The target is a pyridoxamine 5'-phosphate oxidase family protein from Streptomyces longisporoflavus.

Target sequence: MSDVLGDRVRELDRHESLRLLARASVGRIVHTRDALPAVCLVHFSLDGDTTVLVRVAADSELTRALDGAVVAFEADEIDEIDTAACSGWSVVVIGRSTVANDPAVHERLSRSGPDARAGSPTDVLVRVEAELVTGREFFRSAPLHVGRDI

Starting minibinder: SEAEEAAAALAKWSEAEKEQLMEVILAFFRVQKRAGELSPEFAEQMMKTFMPALSPKQQERLRERMEKLLQ

Co-folded model of the target and the binder:
């Protein structure tokens, strides 16, 4: 069965998913607190193909909730192709998270930023193990768009 | 395969961690519904990827709770 014009969705394997995830720098982390969902928009990077490193404030209630928890992390991109079409991807990582202290990262931030406003003294890395990874890539064209009329 | 690697990783998780997995999946979809971004197709894909790591009872409970969430 050939692909037709219109919407297409392709499920990604782990390697493809992590490759796309590496192109972004902002995502969202979802966890539970007191049986309620909580979400936070976070900066992140990948450490190899095993770990999402998430930056959070050191004293935040978020870091306390994340240490030793199972969390979900999601990032996506939408690329508009023209007025009637777009493509994109979305990747979800689920895994165990721990608060990490990484002196090399902390030292690098201290050297590259302004002294008091570098943000380094209050920032903490949280490691989310990329134990479960699911991703999709999609293409959407305008449904039945004729473009030539009116 | 990717499914086999995921299943092997989850085989080491405690039952408490598997319960947390189920709760986090549900939390993720609640957030998406609240934002108007819930995609039934992506939810099904995630369920297909993660369900093999759960026990049959956990799977049944997750399906029931997802049905309520989608209503």
């Amino acid at each position: 069965m050939s692909d037709v014009l219109g919407d297409r969705v392709r499920e990604l394997d782990r390697h493809e998913s992590l490759r796309l995830l590496a192109r972004a720098s902002v995502g969202r982390i979802v966890h539970t607190r007191d049986a309620l969902p909580a979400v936070c928009l976070v900066h992140f990077s990948l450490d190899g193909d095993t770990t999402v490193l998430v930056r959070v404030a050191a004293d935040s209630e978020l870091t306390r909730a994340l240490d030793g928890a199972v969390v979900a992390f999601e990032a996506d991109e939408i690329d508009e192709i023209d007025t009637a079409a777009c493509s994109g991807w979305s990747v979800v990582v689920i895994g165990r998270s721990t608060v990490a202290n990484d002196p090399a990262v902390h030292e690098r931030l201290s050297r590259s930023g302004p002294d008091a406003r570098a943000g380094s003294p209050t920032d903490v890395l949280v490691r989310v193990e990329a134990e479960l990874v699911t991703g999709r890539e999609f293409f959407r064209s305008a449904p039945l768009h004729v473009g030539r009329d009116i | 395969s990717e499914a086999e690697e995921a299943a092997a990783a989850l085989a080491k998780w405690s039952e408490a961690e598997k319960e947390q997995l189920m709760e986090v999946i549900l939390a993720f979809f609640r957030v998406q519904k609240r934002a108007g971004e819930l995609s039934p197709e992506f939810a099904e894909q995630m369920m297909k990827t993660f369900m093999p790591a759960l026990s049959p009872k956990q799977q049944e409970r997750l399906r029931e709770r997802m049905e309520k969430l989608l209503q």

Every structure here is a computed model, and every effect on binding is predicted from those models, not measured.

Problem: Is predicted binding worse or better with L10W/Q20I than with the starting design, our first reference?

Solution: Far worse. In the reference, binder L10 rests on target L132, and binder Q20 hydrogen-bonds to the backbone of target V70. Isoleucine cannot make that bond, and tryptophan may be too bulky, but the edited binder cannot be placed reliably enough to check.

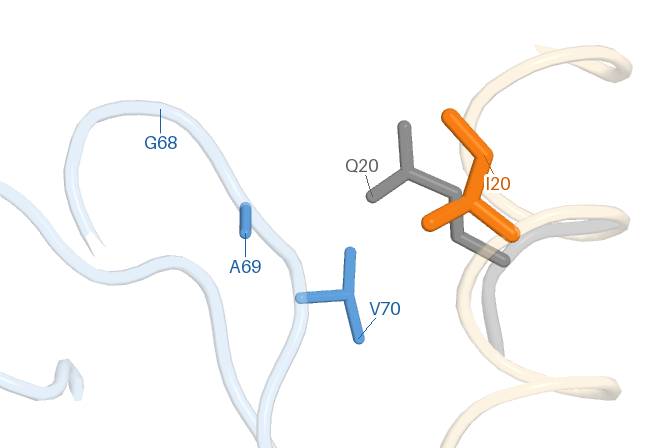
Q20I overlaid on the reference pose near target G68, A69 and V70, with the old side chain gray, the new one orange and the target blue. Dashes in these pictures mark polar contacts in a single prediction; the text goes by what most predictions agree on, which may be fewer bonds.

Problem: In what direction, if any, does E2K/Q45N move predicted binding?

Solution: It stays about level, and we keep the reference. On helix 1, E2K removes a negative charge near target D13 and bonds to the backbone of target L12. On helix 3, the shorter N45 trades hydrogen bonds with target T134 and G135 for a bond to target E11, which loses its salt bridge to binder K48. Gains and losses may cancel.

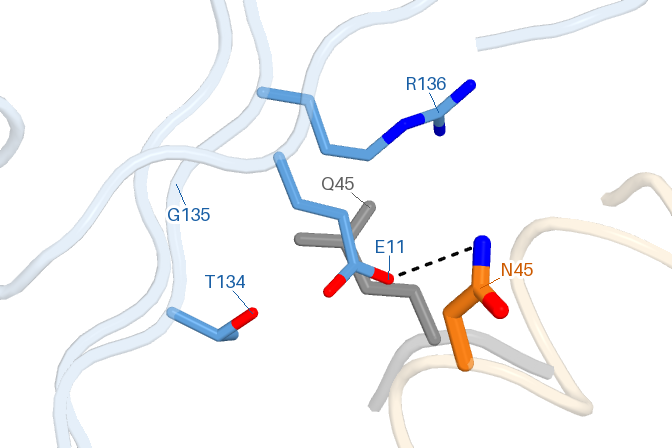
Q45N beside target E11, T134, G135 and R136.

Problem: True or false: Q45A/M46R is predicted to bind less tightly than the reference.

Solution: True. Alanine gives up the hydrogen bonds from binder Q45 to target T134 and G135. The new R46 bonds to target S90 and T134 but brings positive charge near target R136, while binder F42 and K48 lose contacts. The new bonds apparently do not cover those costs.

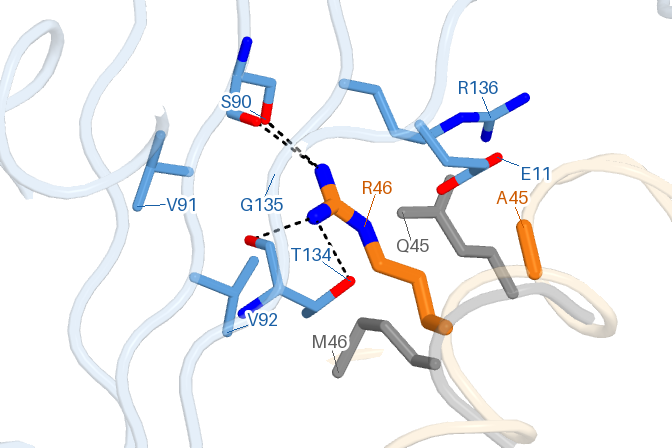
Q45A/M46R among target E11, S90, V92, T134 and R136.

Problem: Is modelled binding worse or better with E37L/F42R?

Solution: Better, and this design becomes the reference. Binder F42, on helix 3, lies against target V92, T134 and R136. Arginine there hydrogen-bonds to target S90 and stays against target R136 despite their like charges. In the binder's loop, E37L gives up a salt bridge to target R28. The partly polar patch may suit arginine, but these contacts do not fully explain the gain.

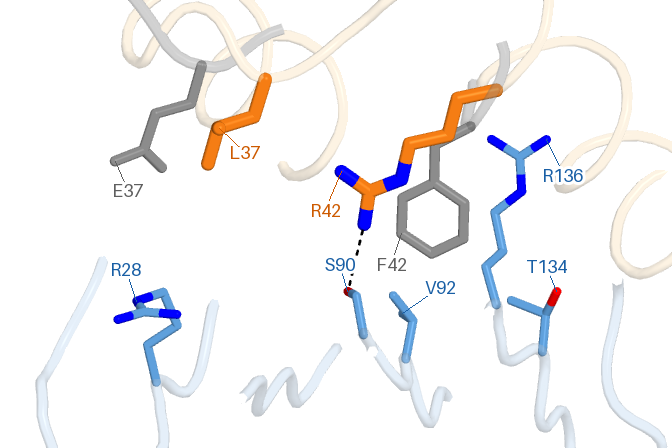
E37L/F42R with target R28, S90, V92, T134 and R136.

Problem: Which way, if any, does A27G/A35R shift predicted binding?

Solution: Downward. On helix 2, R35 reaches beyond the old alanine to form salt bridges with target E74 and D76, though close to positive target R28. Glycine loses most of binder A27's contact with target P37 and may loosen the helix. Binder M46 and T49 also slip off target T134.

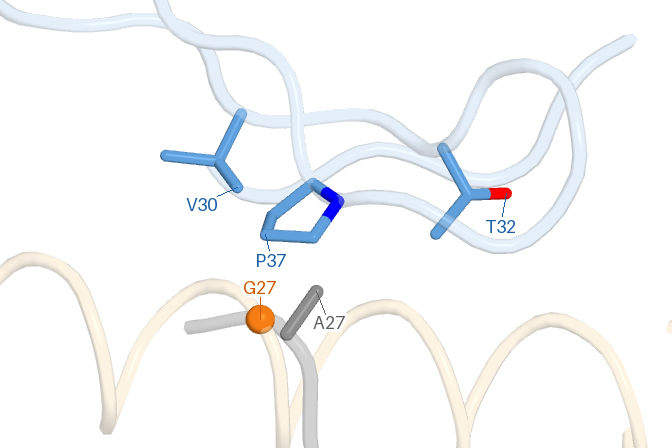
A27G next to target V30, T32 and P37.

Problem: True or false: E23T/R30E/A35R weakens predicted binding.

Solution: False; it is roughly equal, so the reference stands. Along helix 2, T23 settles against target T32 and E30 against target P37, where the old residues make little steady contact. Binder R35 again pairs with target E74 and D76. Its nearness to target R28, and the lost bond from binder R42 to target S90, may offset these additions.

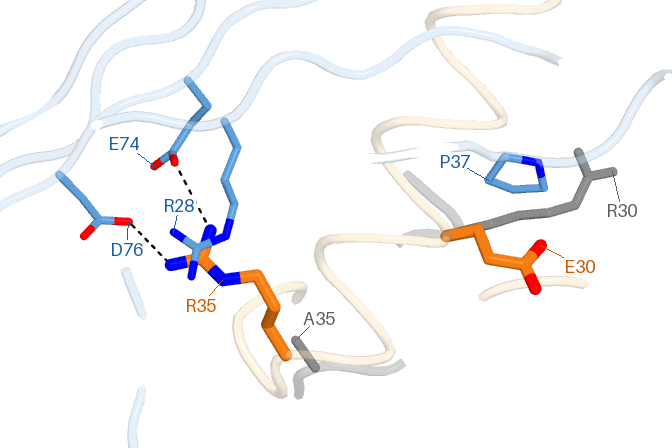
R30E/A35R with target R28, P37, E74 and D76.

Problem: Should we expect worse or better binding with E17R/A27M/R42H?

Solution: Far worse, with no dependable placement predicted. In the reference, binder E17 pairs with target R96, binder A27 sits against target P37, and binder R42 bonds to target S90. Charge reversal could repel, methionine could crowd its site, and histidine could fall short. We cannot tell which matters most.

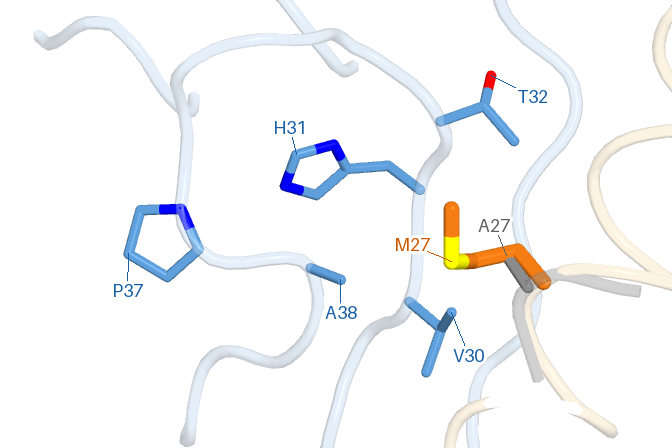
A27M near target V30, H31, T32, P37 and A38.

Problem: In what direction, if any, does A35R/S39D move computed binding?

Solution: It hardly moves, and neither edit is carried forward. Both positions start without steady contacts. Binder R35 now bridges to target E74 and D76, and loop residue D39 to target R136, while binder L21 and T49 lose some packing. Exposed salt bridges often earn little because water competes for the charges, which may be the case here.

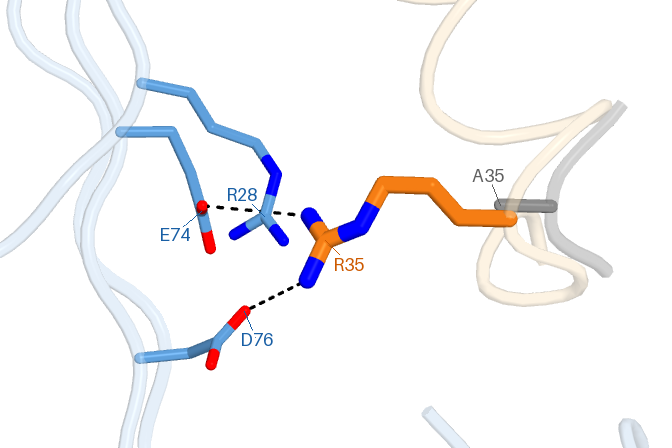
A35R beside target R28, E74 and D76.

Problem: True or false: E2K/L21V/E23D is expected to bind less tightly than the reference.

Solution: True, by a large margin. Binder L21, on helix 2, nestles against target V70 and L132, whereas the shorter valine only grazes the former. E2K loses a hydrogen bond to the backbone of target R14, and binder position 23 merely brushes target T32 either way. Since E2K is tolerated in an earlier pairing, lost hydrophobic packing is the likelier cause.

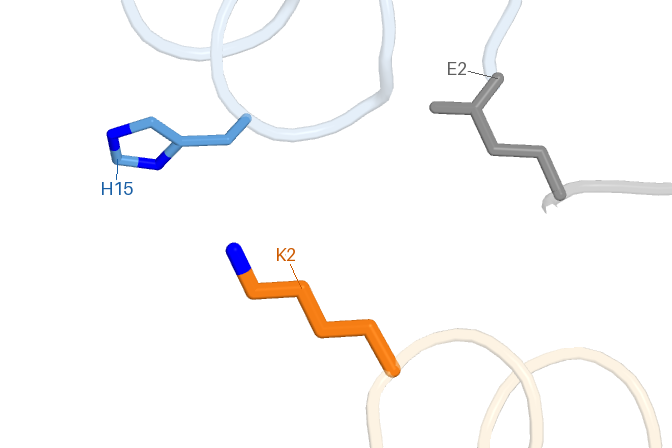
E2K near target H15, with the reference binder overlaid on the new pose.

Problem: Is predicted binding worse or better with F28V/A35R/M51G?

Solution: Better, and all three edits join the reference. On helix 2, V28 keeps the old phenylalanine's contacts with target V30 and V92 but leaves target A72 and E74. Taking a greasy ring away from that glutamate may help. Binder R35 adds a salt bridge to target D76, while binder position 51 has no steady contact before or after. Earlier designs with A35R show no gain, so we cannot credit it alone.

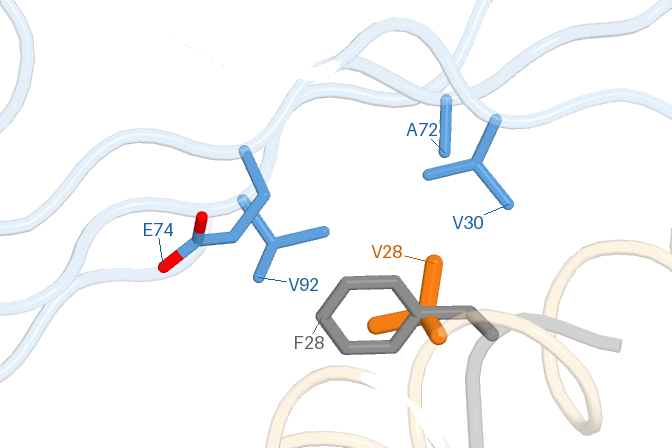
F28V with target V30, A72, E74 and V92.

Problem: Which way, if any, does V24W/L37W/Q45N move modelled binding?

Solution: Sharply downward, with no trustworthy model of the complex. In the reference, binder V24 fits against target V71 and A72, and binder L37 against target D76 and F138. Tryptophan may overfill either site. Asparagine may also miss the bonds that binder Q45 makes to target T134 and G135.

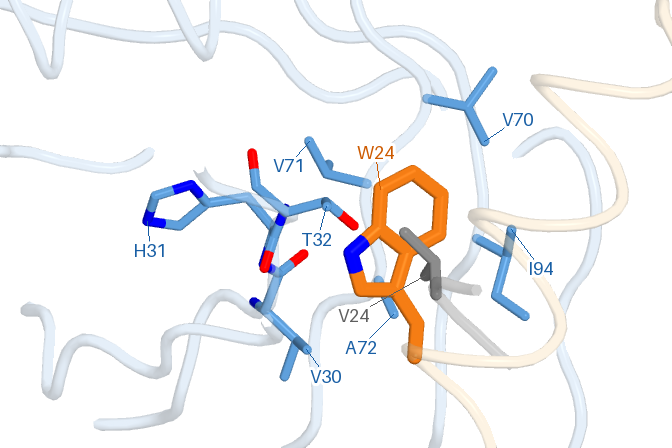
V24W among target V30, V70, V71, A72 and I94.

Problem: True or false: L21Y/Q45Y lowers predicted affinity.

Solution: True. L21Y keeps contact with target I94 but swaps target V70 for L132. Binder Y45 still leans on target E11, without glutamine's hydrogen bonds to target T134 and G135. The salt bridge from binder E17 to target R96 goes too, so the rings seem a poor trade for the polar contacts.

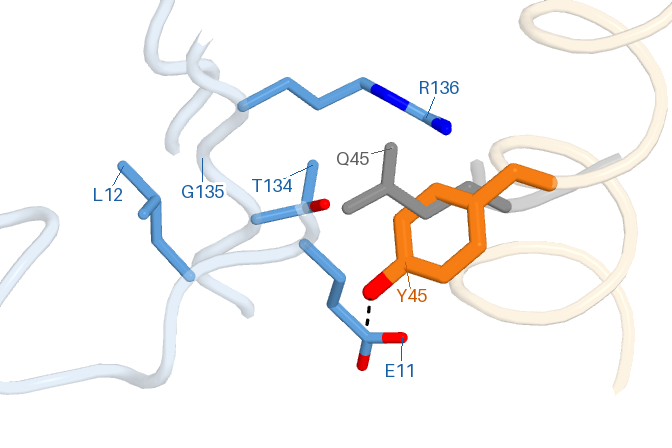
Q45Y beside target E11, L12, T134, G135 and R136.

Problem: Is computed binding worse or better with R35W/S39W/F50W?

Solution: Far worse. Binder W35 stays against target R28 but cannot bridge to target D76. Binder W39 exchanges serine's hydrogen bond to target R136 for contact with target F138 and R140. On helix 3, W50 keeps target I94, L132 and T134 but loses target V92. Added bulk appears not to replace matched charge and shape.

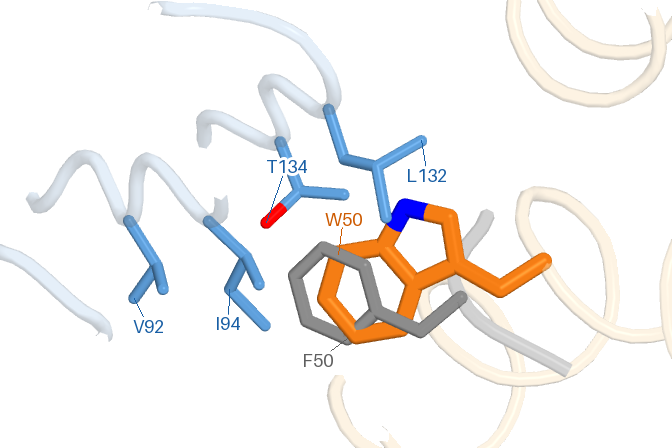
F50W with target V92, I94, L132 and T134.

Problem: In what direction, if any, does A27L/F50I move predicted binding?

Solution: Downward. Binder L27 meets target V30 and P37 more fully than alanine does. But where binder F50 spans target V92, I94, L132 and T134, isoleucine only skims target L132. Uncovering that largely hydrophobic patch probably outweighs the gain.

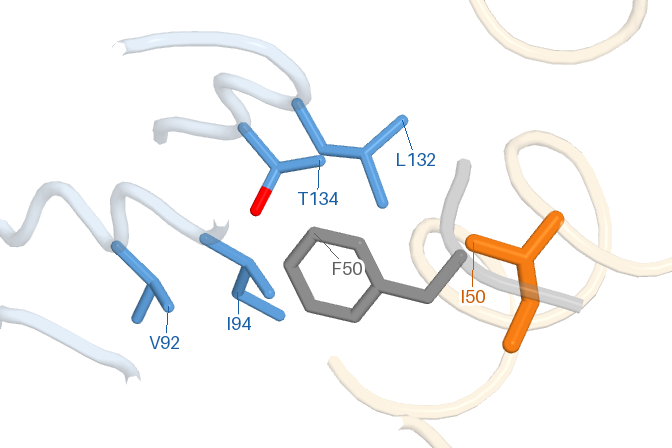
F50I with target V92, I94, L132 and T134.

Problem: True or false: R30E/R35Y/F50I is predicted to bind less tightly than the reference.

Solution: True, far less. F50I again gives up most of the ring's packing, and R35Y loses the salt bridge to target D76 with no steady contact in return. Binder position 30 only brushes target P37 with either charge, so the other two edits are the likelier causes.

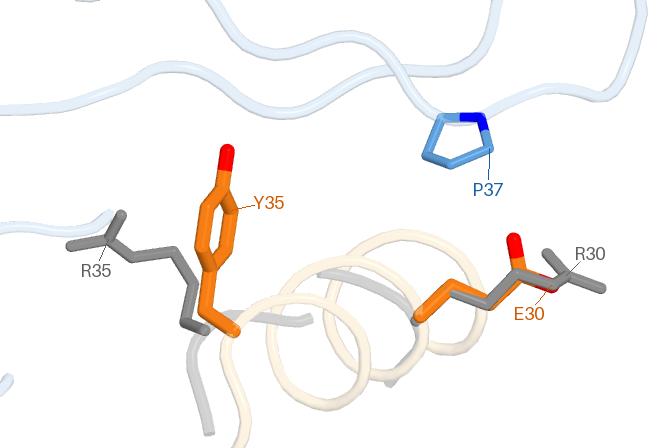
R30E/R35Y and target P37, with the reference binder overlaid on the new pose.

Problem: Is predicted binding worse or better with W13Y/V31M/Q32F?

Solution: Neither; it is about the same, and the reference stays. Loop residue Y13 gains a hydrogen bond to target E131 but loses tryptophan's contact with target L132. On helix 2, M31 reaches beyond target V39 to target R28, V30 and E74, while F32 replaces hydrogen bonds to target E74 and S90 with packing against target E74 and V92. The exchanges seem to balance.

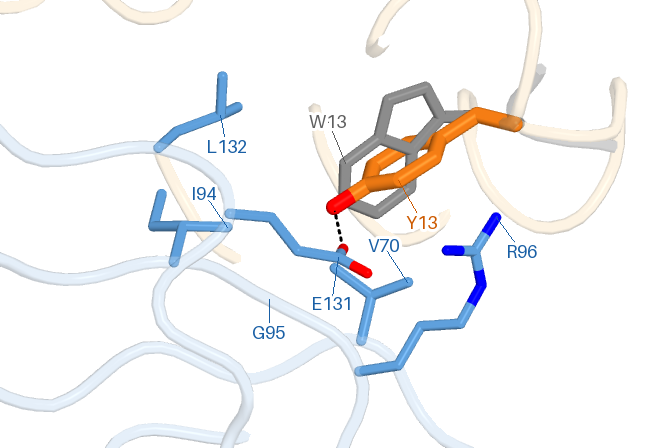
W13Y among target V70, R96, E131 and L132.

The best design carries F28V/A35R/E37L/F42R/M51G and is predicted to bind far better than the start.

Final sequence: SEAEEAAAALAKWSEAEKEQLMEVILAVFRVQKRRGLLSPERAEQMMKTFGPALSPKQQERLRERMEKLLQ

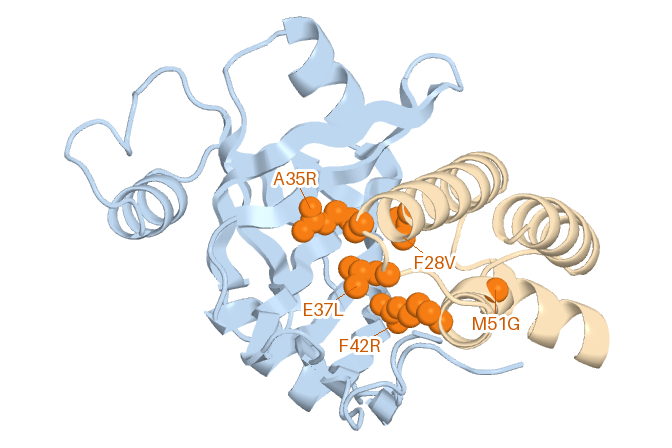
The final complex, with the target pale blue, the binder pale orange and the side chains that differ from the start as orange spheres.

What does this target want? Every design combines edits, so lessons about single positions are inferences. The predictions favor well-sized hydrophobic side chains over the target's strands: binder F50 across target V92, I94 and L132, binder L21 on target V70 and I94, and compact valines at binder positions 24 and 28. Binder position 13 appears to accept tryptophan or tyrosine, and position 31 valine or methionine.

Around that core, they favor polar side chains with enough reach: binder E17 for target R96, binder Q20 for the backbone of target V70, and binder Q45 for target T134 and G135. Binder R35 near target D76 and binder R42 near target T134 belong to the favored combination, though extra salt bridges do not guarantee a gain.

The predictions disfavor designs that shrink binder L21 or F50, reverse the charge of binder E17, or put tryptophan where a smaller residue already fits. No design that replaces binder A27 or Q45 improves on its reference.